Designing a minibinder for a Paenibacillus pentapeptide repeat protein

The binder covers a surface near the N-terminus of a pentapeptide repeat family protein from Paenibacillus. This surface offers a short strand with exposed backbone, a hydrophobic patch around a tryptophan, and several polar loops. The structures here are computed, and each effect we report rests on how a predicted interface is rated, with nothing measured.

The target, possibly one domain of the full protein: MVGSDFAGASMDGITIVGGDWSYTNLRHVNLSKQELKGIRLMETDLSESNLQKANLREADLSGVRLTRATLKGADLRGAKMDRVDYKSFDLTGVRIDLEQAVNVARAYGAKVD

The starting binder, a 66-residue miniprotein: SSKLHFRIPPASELTDEQLEREAQKIIRRLRDAGEFDLADEVESLYRKNRKNKNAFISELLRLLQQ

Co-folded model of the target and the binder:
């Protein structure tokens, strides 16, 4: 028997190219650890996606759906997050800036003056 | 074994011709690596979504990660 030459290739991974991904259905997509600084994701559905450790600094996330997305270790500092439901995903281990922290507190009913 | 890695651009930045070229490049690489069933699935997905670049790219991402 000759050694098997029928072994298929393994999928090593997929990265998305930065740019304009607005209004896109990315439910369940794995984007963990990706470098996505400045990416435009306006009104994109990222529900149940994996964004762990992703660099989303300065991204436009306005209107994104993040229901049950996984974001532990992701960096959201400087990202636009207008109309994002902060209560729809777990903030544990997520890096946020001060403006975002205020909006999280407001989402949970705090009055911030 | 050889490892496949794909860089997938946003649909909004592709013309119809560029989308076709990206799809064919992916299909060729999959066939060269012996992934014939997956290559056929990508080809089928492209044919079904020729008029909807966003849908093709969205489903392609999910398909290639499985």
């Amino acid at each position: 028997m000759v050694g098997s030459d029928f072994a298929g290739a393994s999928m090593d991974g997929i990265t998305i190219v930065g740019g304009d991904w607005s209004y896109t259905n990315l439910r369940h997509v794995n984007l963990s650890k990706q470098e996505l600084k400045g990416i435009r994701l306006m009104e994109t559905d990222l529900s149940e996606s994996n964004l762990q450790k992703a660099n989303l600094r300065e991204a436009d996330l306005s209107g994104v759906r993040l229901t049950r997305a996984t974001l532990k270790g992701a960096d959201l500092r400087g990202a636009k997050m207008d109309r994002v439901d902060y209560k729809s995903f777990d903030l544990t281990g997520v890096r946020i800036d001060l403006e975002q922290a205020v909006n999280v507190a407001r989402a949970y009913g705090a009055k911030v003056d | 074994s050889s490892k496949l890695h794909f860089r997938i651009p946003p649909a909004s930045e592709l013309t119809d011709e560029q989308l076709e070229r990206e799809a064919q490049k992916i299909i060729r690489r999959l066939r060269d690596a012996g992934e014939f069933d997956l290559a056929d699935e990508v080809e089928s997905l492209y044919r079904k979504n020729r008029k909807n670049k966003n849908a093709f790219i969205s489903e392609l991402l999910r398909l290639l990660q499985q």

Binder residues L4 to I8 form a strand that pairs with the target's backbone as far as V17, and the loop that follows reaches target D20 and W21. The binder's third helix lays I57, L61 and L64 against a patch made of target M11, I14, I16, W21 and V29, while its S58, R62 and Q65 hydrogen-bond to the target's loop backbone. All mutations are in the binder. Each design is made from, and compared with, the best one so far, called the working design.

1. Does L61I undermine what the starting binder already does well against the target? No, it is predicted to build on it. In the third helix, the binder's leucine rests against target I16, W21 and V29. Isoleucine keeps W21 and V29 but gives up I16, and binder I8 gains a contact with target I14. The side chain is equally large and hydrophobic but branches closer to the backbone, which may let the helix and strand fit the patch better. L61I enters the working design.

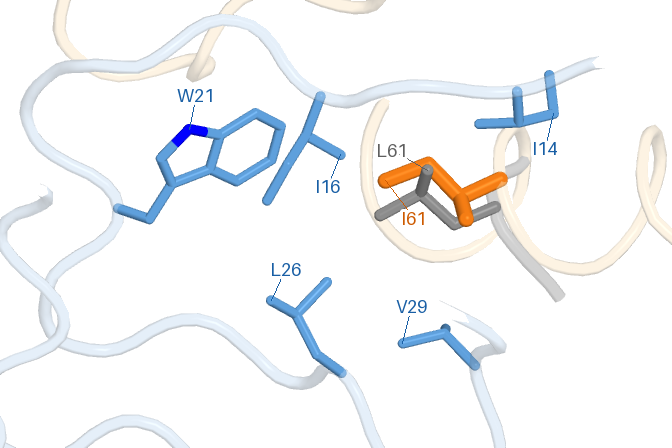
L61I beside target I14, I16, W21, L26 and V29, with the old side chain gray, the new one orange and target residues blue. These views use one predicted model apiece and draw its polar contacts as dashes; some don't hold up in repeat predictions, and the text doesn't count them.

2. If we introduce R7N/P10V, should we expect the binder to improve? No, expect a steep decline. Asparagine at strand position 7 touches target V17, as arginine does. In the loop, binder P10 lies against target G19, D20 and W21, whereas valine touches G18 and W21 and makes a backbone hydrogen bond to V17. Binder S12 and E13 lose their bonds to the backbone of target D20, and binder H5 loses its packing against target T15. Proline's rigid ring may hold the loop in place, although R7N could share the blame. Neither mutation is kept.

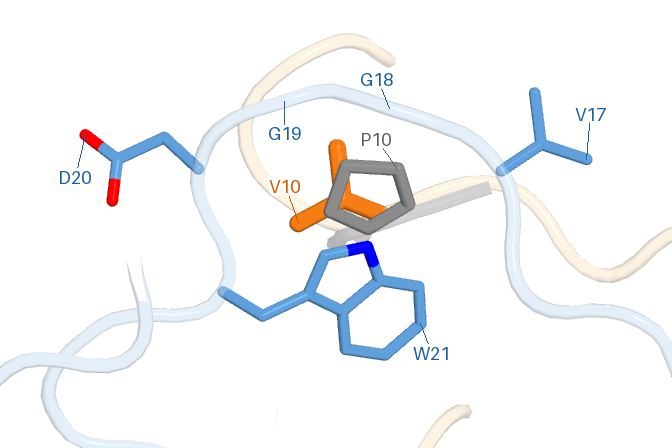
P10V with target V17, G18, G19, D20 and W21.

3. Can you tell me whether R7I/S58G tends to improve or spoil binding to the target? The prediction is that it spoils it badly. In the working design, binder R7 touches target V17, and S58 in the third helix touches target N25 and hydrogen-bonds to its backbone. The mutant cannot be placed reliably on the target, so its contacts are unknown. Glycine tends to destabilize helices, which is a plausible cause, but its effect cannot be separated from that of the isoleucine. We discard both.

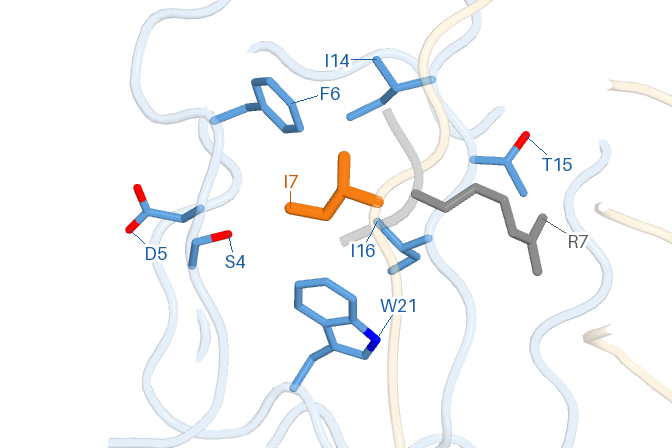
R7I with target S4, D5, F6, I14, T15, I16 and W21.

4. Does R7S/Q65Y sacrifice binding strength? Yes, a great deal of predicted strength is lost. The mutations replace binder R7, beside target V17, and binder Q65, which lies against target I14 and N30 at the end of the third helix and hydrogen-bonds to the N30 backbone. No trustworthy arrangement of the complex emerges. A rigid tyrosine ring may fit poorly where a flexible glutamine sits, though the serine may also contribute. The working design is unchanged.

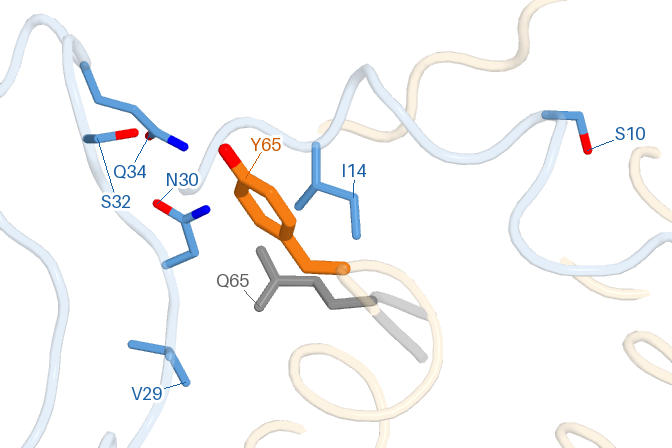
Q65Y with target S10, I14, V29, N30, S32 and Q34.

5. Does E13Y/L64N undermine the working design's hold on the target? Yes, severely, according to the prediction. Binder E13 ties the loop to the backbone of target D20, and L64 in the third helix covers target I14. With both replaced, the binder's position becomes uncertain. Asparagine would put a polar amide against a hydrophobic surface, and tyrosine may be unable to reproduce glutamate's bond. Either could account for the result, and both are dropped.

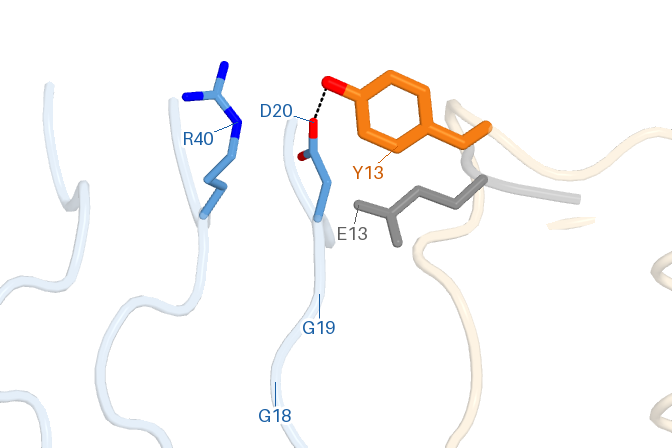
E13Y with target G18, G19, D20 and R40.

6. If we introduce E35S/Q65E, should we expect an improvement? No, expect a large decline. Binder E35 sits in a loop and only grazes target A9, while binder Q65 meets target I14 and N30. Again the model finds no dependable placement. Glutamate has glutamine's shape, but it carries a charge and lacks the amide that can donate a hydrogen bond to backbone. That makes Q65E the likelier cause, without clearing E35S. Neither goes forward.

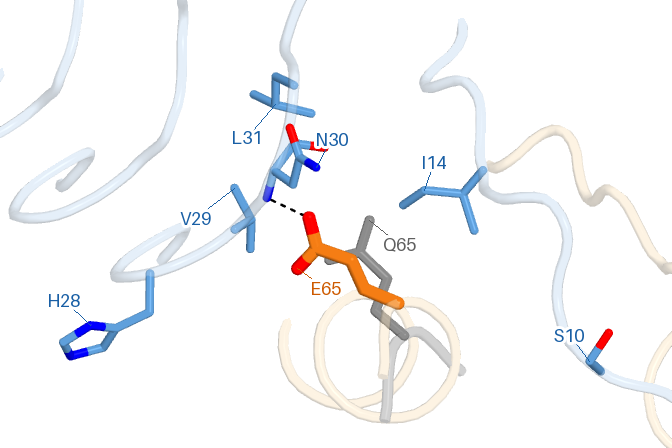
Q65E with target S10, I14, H28, V29, N30 and L31.

7. Does R47E/N54L tend to improve or spoil binding? It is predicted to improve it. Position 47, in the binder's second helix, has no lasting contact with the target as arginine or glutamate. At position 54, in the third helix, asparagine's hydrogen bond to target T24 gives way to leucine packing against the same residue. Threonine has a methyl group as well as a hydroxyl, so a nonpolar neighbor can suit it, and leucine also favors helices. The charge reversal at 47 could still help indirectly. Both mutations join the working design.

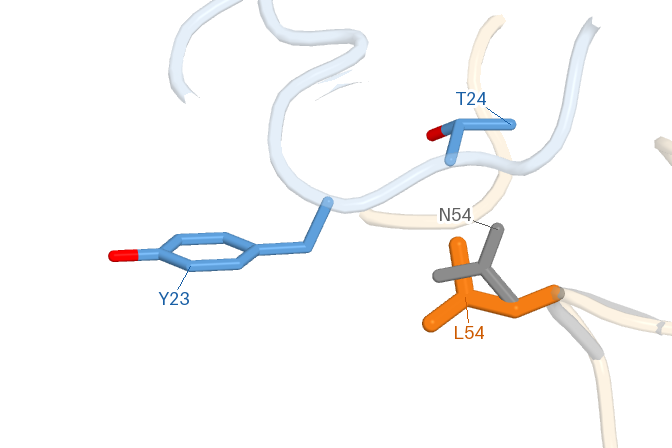
N54L with target Y23 and T24.

8. Does P9W/R62L sacrifice binding strength? Yes, modelled binding is weaker. Binder P9, just past the strand, brushes target V17 and W21, and tryptophan makes fuller contact with V17. In the third helix, binder R62 hydrogen-bonds to the backbone of target N25 and R27, whereas leucine can only lean on target H28. Binder P10 also loses touch with target G19. The new nonpolar contacts apparently fail to make up for what is lost, so the pair is set aside.

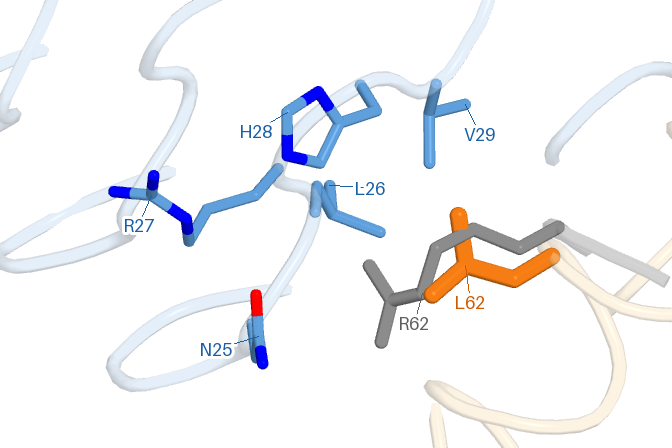
R62L with target N25, L26, R27, H28 and V29.

9. Does H5N/Q65S undermine what the working design does well? Yes, the predicted loss is large. On the strand, asparagine retains binder H5's hydrogen bond to target T15 and its contact with I14, but no longer covers G13 and T15. Serine at 65 still bonds to the backbone of target N30 but does not reach I14. Binder I61 gains target L26, yet binder S12 and E13 release target D20, and binder S58 stops resting against target N25. Since hydrogen bonds survive at both mutated sites, the surface covered by the larger side chains probably matters too. We keep H5 and Q65.

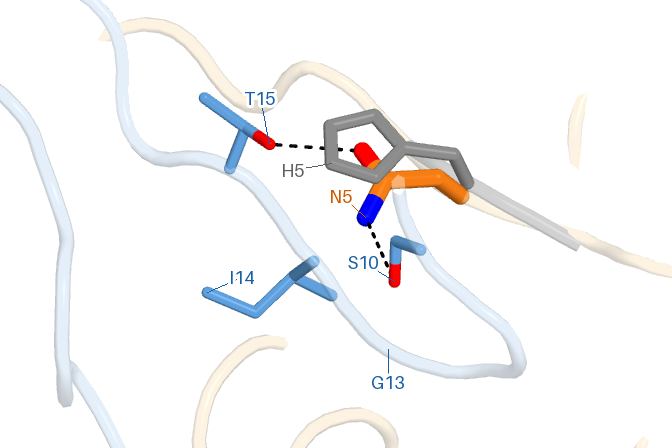
H5N with target S10, G13, I14 and T15, the old binder laid onto the new pose.

10. If we introduce P9R/L38Q, should we expect the binder to improve? No, expect no meaningful change. Arginine at loop position 9 lies against target V17, which proline only skims, while position 38 in the second helix makes no consistent target contact before or after. Binder P10 loses target G19, and binder E13 loses its bond to target D20. The gain and the losses may roughly cancel. The working design stays as it is.

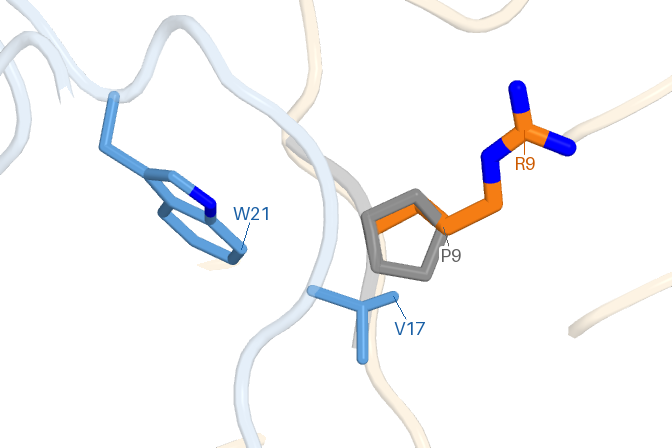
P9R with target V17 and W21.

11. Could you say whether E13K/R62Q tends to improve or spoil binding? In the model it spoils it considerably. Lysine at binder position 13 bonds to the backbone of target G18 in place of D20. Glutamine at 62 keeps arginine's bond to target R27 but loses the one to N25. Binder I61 gains target L26, binder Q65 trades packing against target N30 for V29, and binder S58 loses packing against target N25. Glutamine may be too short to span the target's loop as arginine does, though the charge reversal at 13 may also be costly. Both are discarded.

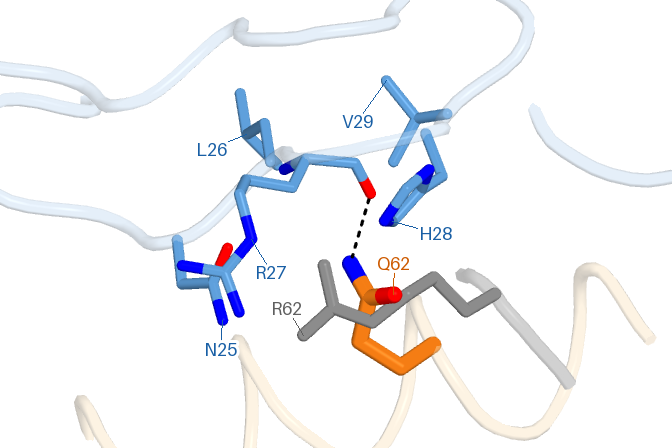
R62Q with target N25, L26, R27, H28 and V29.

12. Does R7T/L54H sacrifice binding strength? Yes, predicted strength falls sharply. Binder R7 rests against target V17, while threonine only brushes T15 and V17. Histidine at binder position 54 loses leucine's contact with target T24 and forms no stable replacement. This fits the idea that nonpolar contact with T24 is useful, although the paired mutations cannot establish it. Neither is retained.

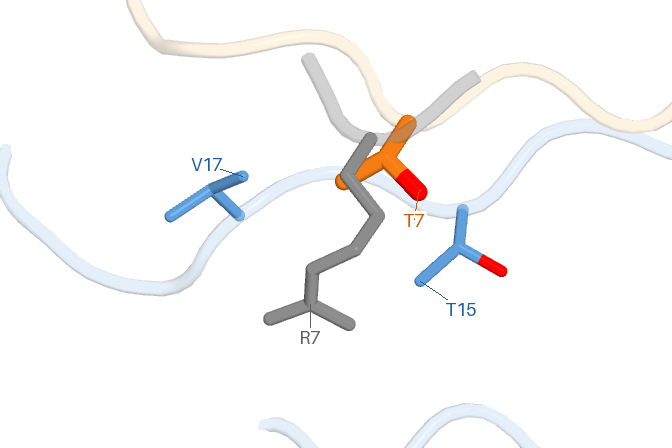
R7T with target T15 and V17.

13. Does R7D/S58A undermine the working design? No, it is predicted to build on it. Aspartate at binder position 7 only skims target T15 and V17. Alanine at 58 gives up serine's hydrogen bond and packing with target N25 and lightly touches T24 and N25. Elsewhere, binder L4 gains a backbone hydrogen bond to target D12, and binder L64 gains contact with target M11. The contacts at the mutated sites do not explain the improvement. Alanine may steady the helix, where glycine would loosen it, but neither mutation is tested alone. The result also suggests that lost packing at position 7 is not enough to explain design 12. Both mutations are carried forward.

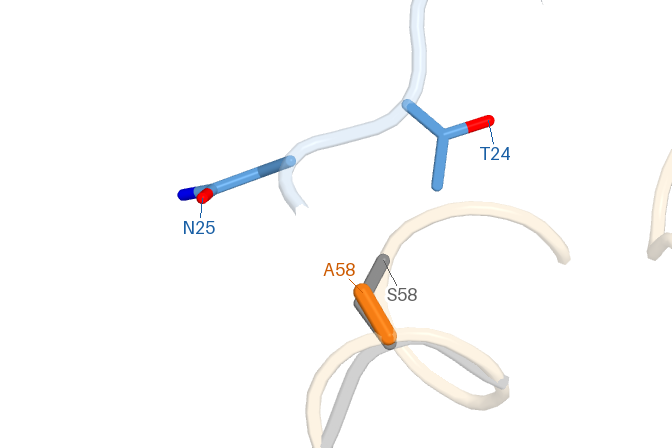
S58A with target T24 and N25.

14. If we introduce P9A, should we expect an improvement? No, expect a decline. Alanine at this loop position grazes target V17 and W21 just as proline does, but the binder shifts on the target. Binder I8 gains target W21, while binder L4 and F6 lose target M11, and L4 loses its backbone bond to target D12. Proline may help keep the strand aligned. It does not appear irreplaceable, since arginine is tolerated in design 10, perhaps through its added contact with V17. We keep P9.

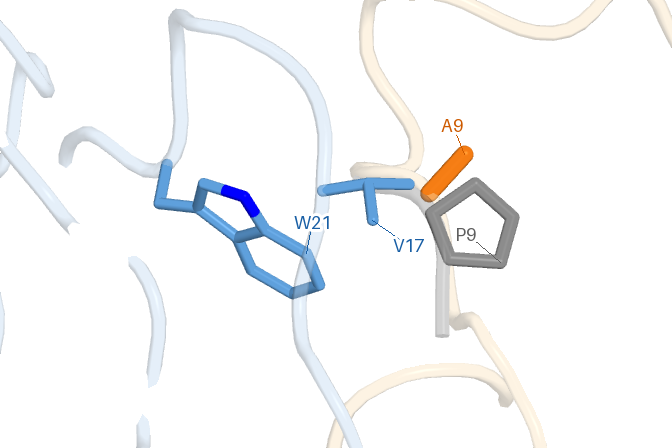
P9A with target V17 and W21.

15. Does I61T tend to improve or spoil binding to the target? It is predicted to spoil it severely. Binder I61 now sits among target I14, W21 and V29, and with threonine there the complex cannot be modelled with confidence. Threonine branches like isoleucine but is smaller and carries a hydroxyl. Because leucine also supports a well-defined complex, the likely requirement is hydrophobic bulk, with branching a refinement. I61 stays.

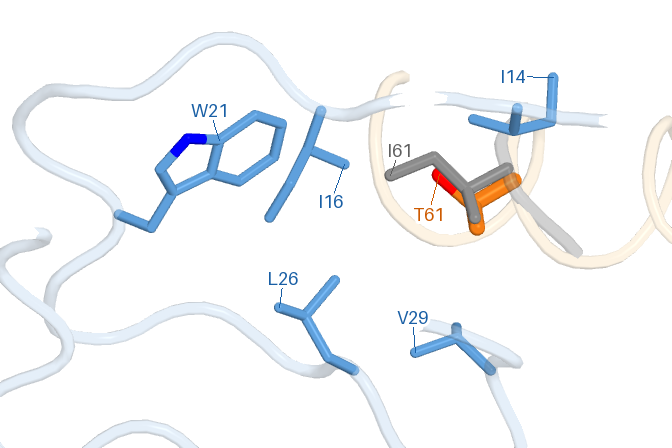
I61T with target I14, I16, W21, L26 and V29, the variant laid onto the earlier design's pose.

16. Does K3I/R62F sacrifice binding strength? Yes, the computed loss is large. Binder K3, just before the strand, lightly touches target S10 and D12, and isoleucine makes no persistent contact. Phenylalanine at 62 rests against target H28, as leucine does in design 8, and cannot make arginine's bonds to the N25 and R27 backbone. The strand also loosens: binder L4 loses its backbone bonds to target D12 and G13, and binder F6 loses target M11. Either mutation could be responsible, and both are dropped.

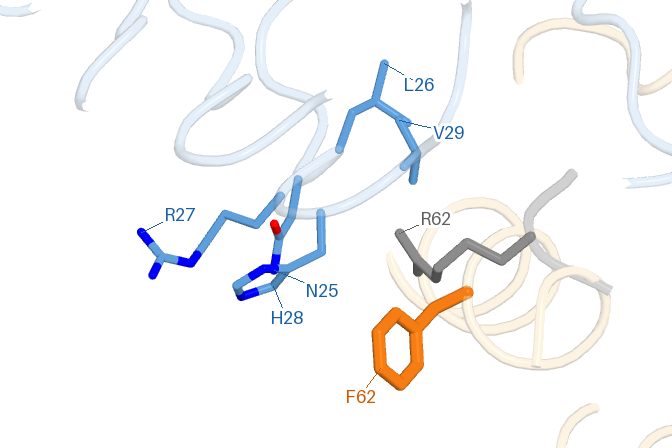
R62F with target N25, L26, R27, H28 and V29.

The best design overall is design 13, which carries R7D/R47E/N54L/S58A/L61I. It has a confidently modelled interface and is predicted to bind far better than the starting binder.

Its sequence: SSKLHFDIPPASELTDEQLEREAQKIIRRLRDAGEFDLADEVESLYEKNRKNKLAFIAELIRLLQQ

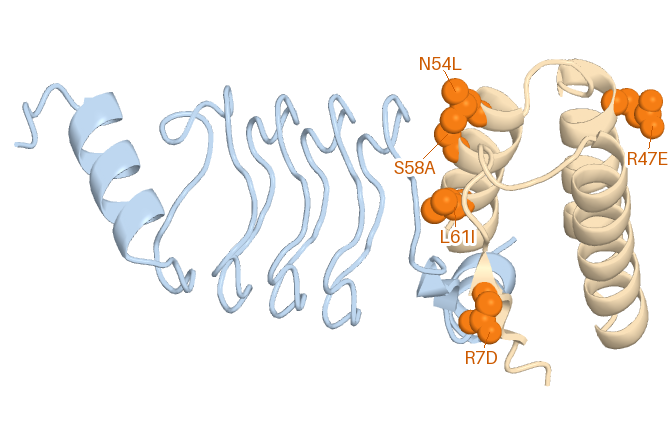
The final complex, with the target pale blue, the binder pale orange and the side chains that differ from the start as orange spheres.

For this target, the predictions favor a binder strand, L4 to I8, paired with the backbone from target D12 to V17. Along it, binder L4 and F6 cover target M11, and H5 both covers and hydrogen-bonds to target T15. In the following loop they favor proline at 9 and 10, with binder S12 and E13 reaching the backbone of target D20.

On the third helix, the predictions favor hydrophobic side chains at 57, 61 and 64 over target M11, I14, W21 and V29, with the clearest evidence for isoleucine at 61. At the edge of that patch they favor long hydrogen-bond donors: binder R62 for the backbone of target N25 and R27, and binder Q65 for N30. Every design that replaces either fares worse, though each carries a second mutation. Leucine at 54 with glutamate at 47, and alanine at 58 with aspartate at 7, are supported only as pairs. The predictions argue against a small polar residue at 61 or alanine at 9 and, less certainly, against asparagine at 64, glycine at 58, or trading the backbone hydrogen bonds of R62 for nonpolar contact.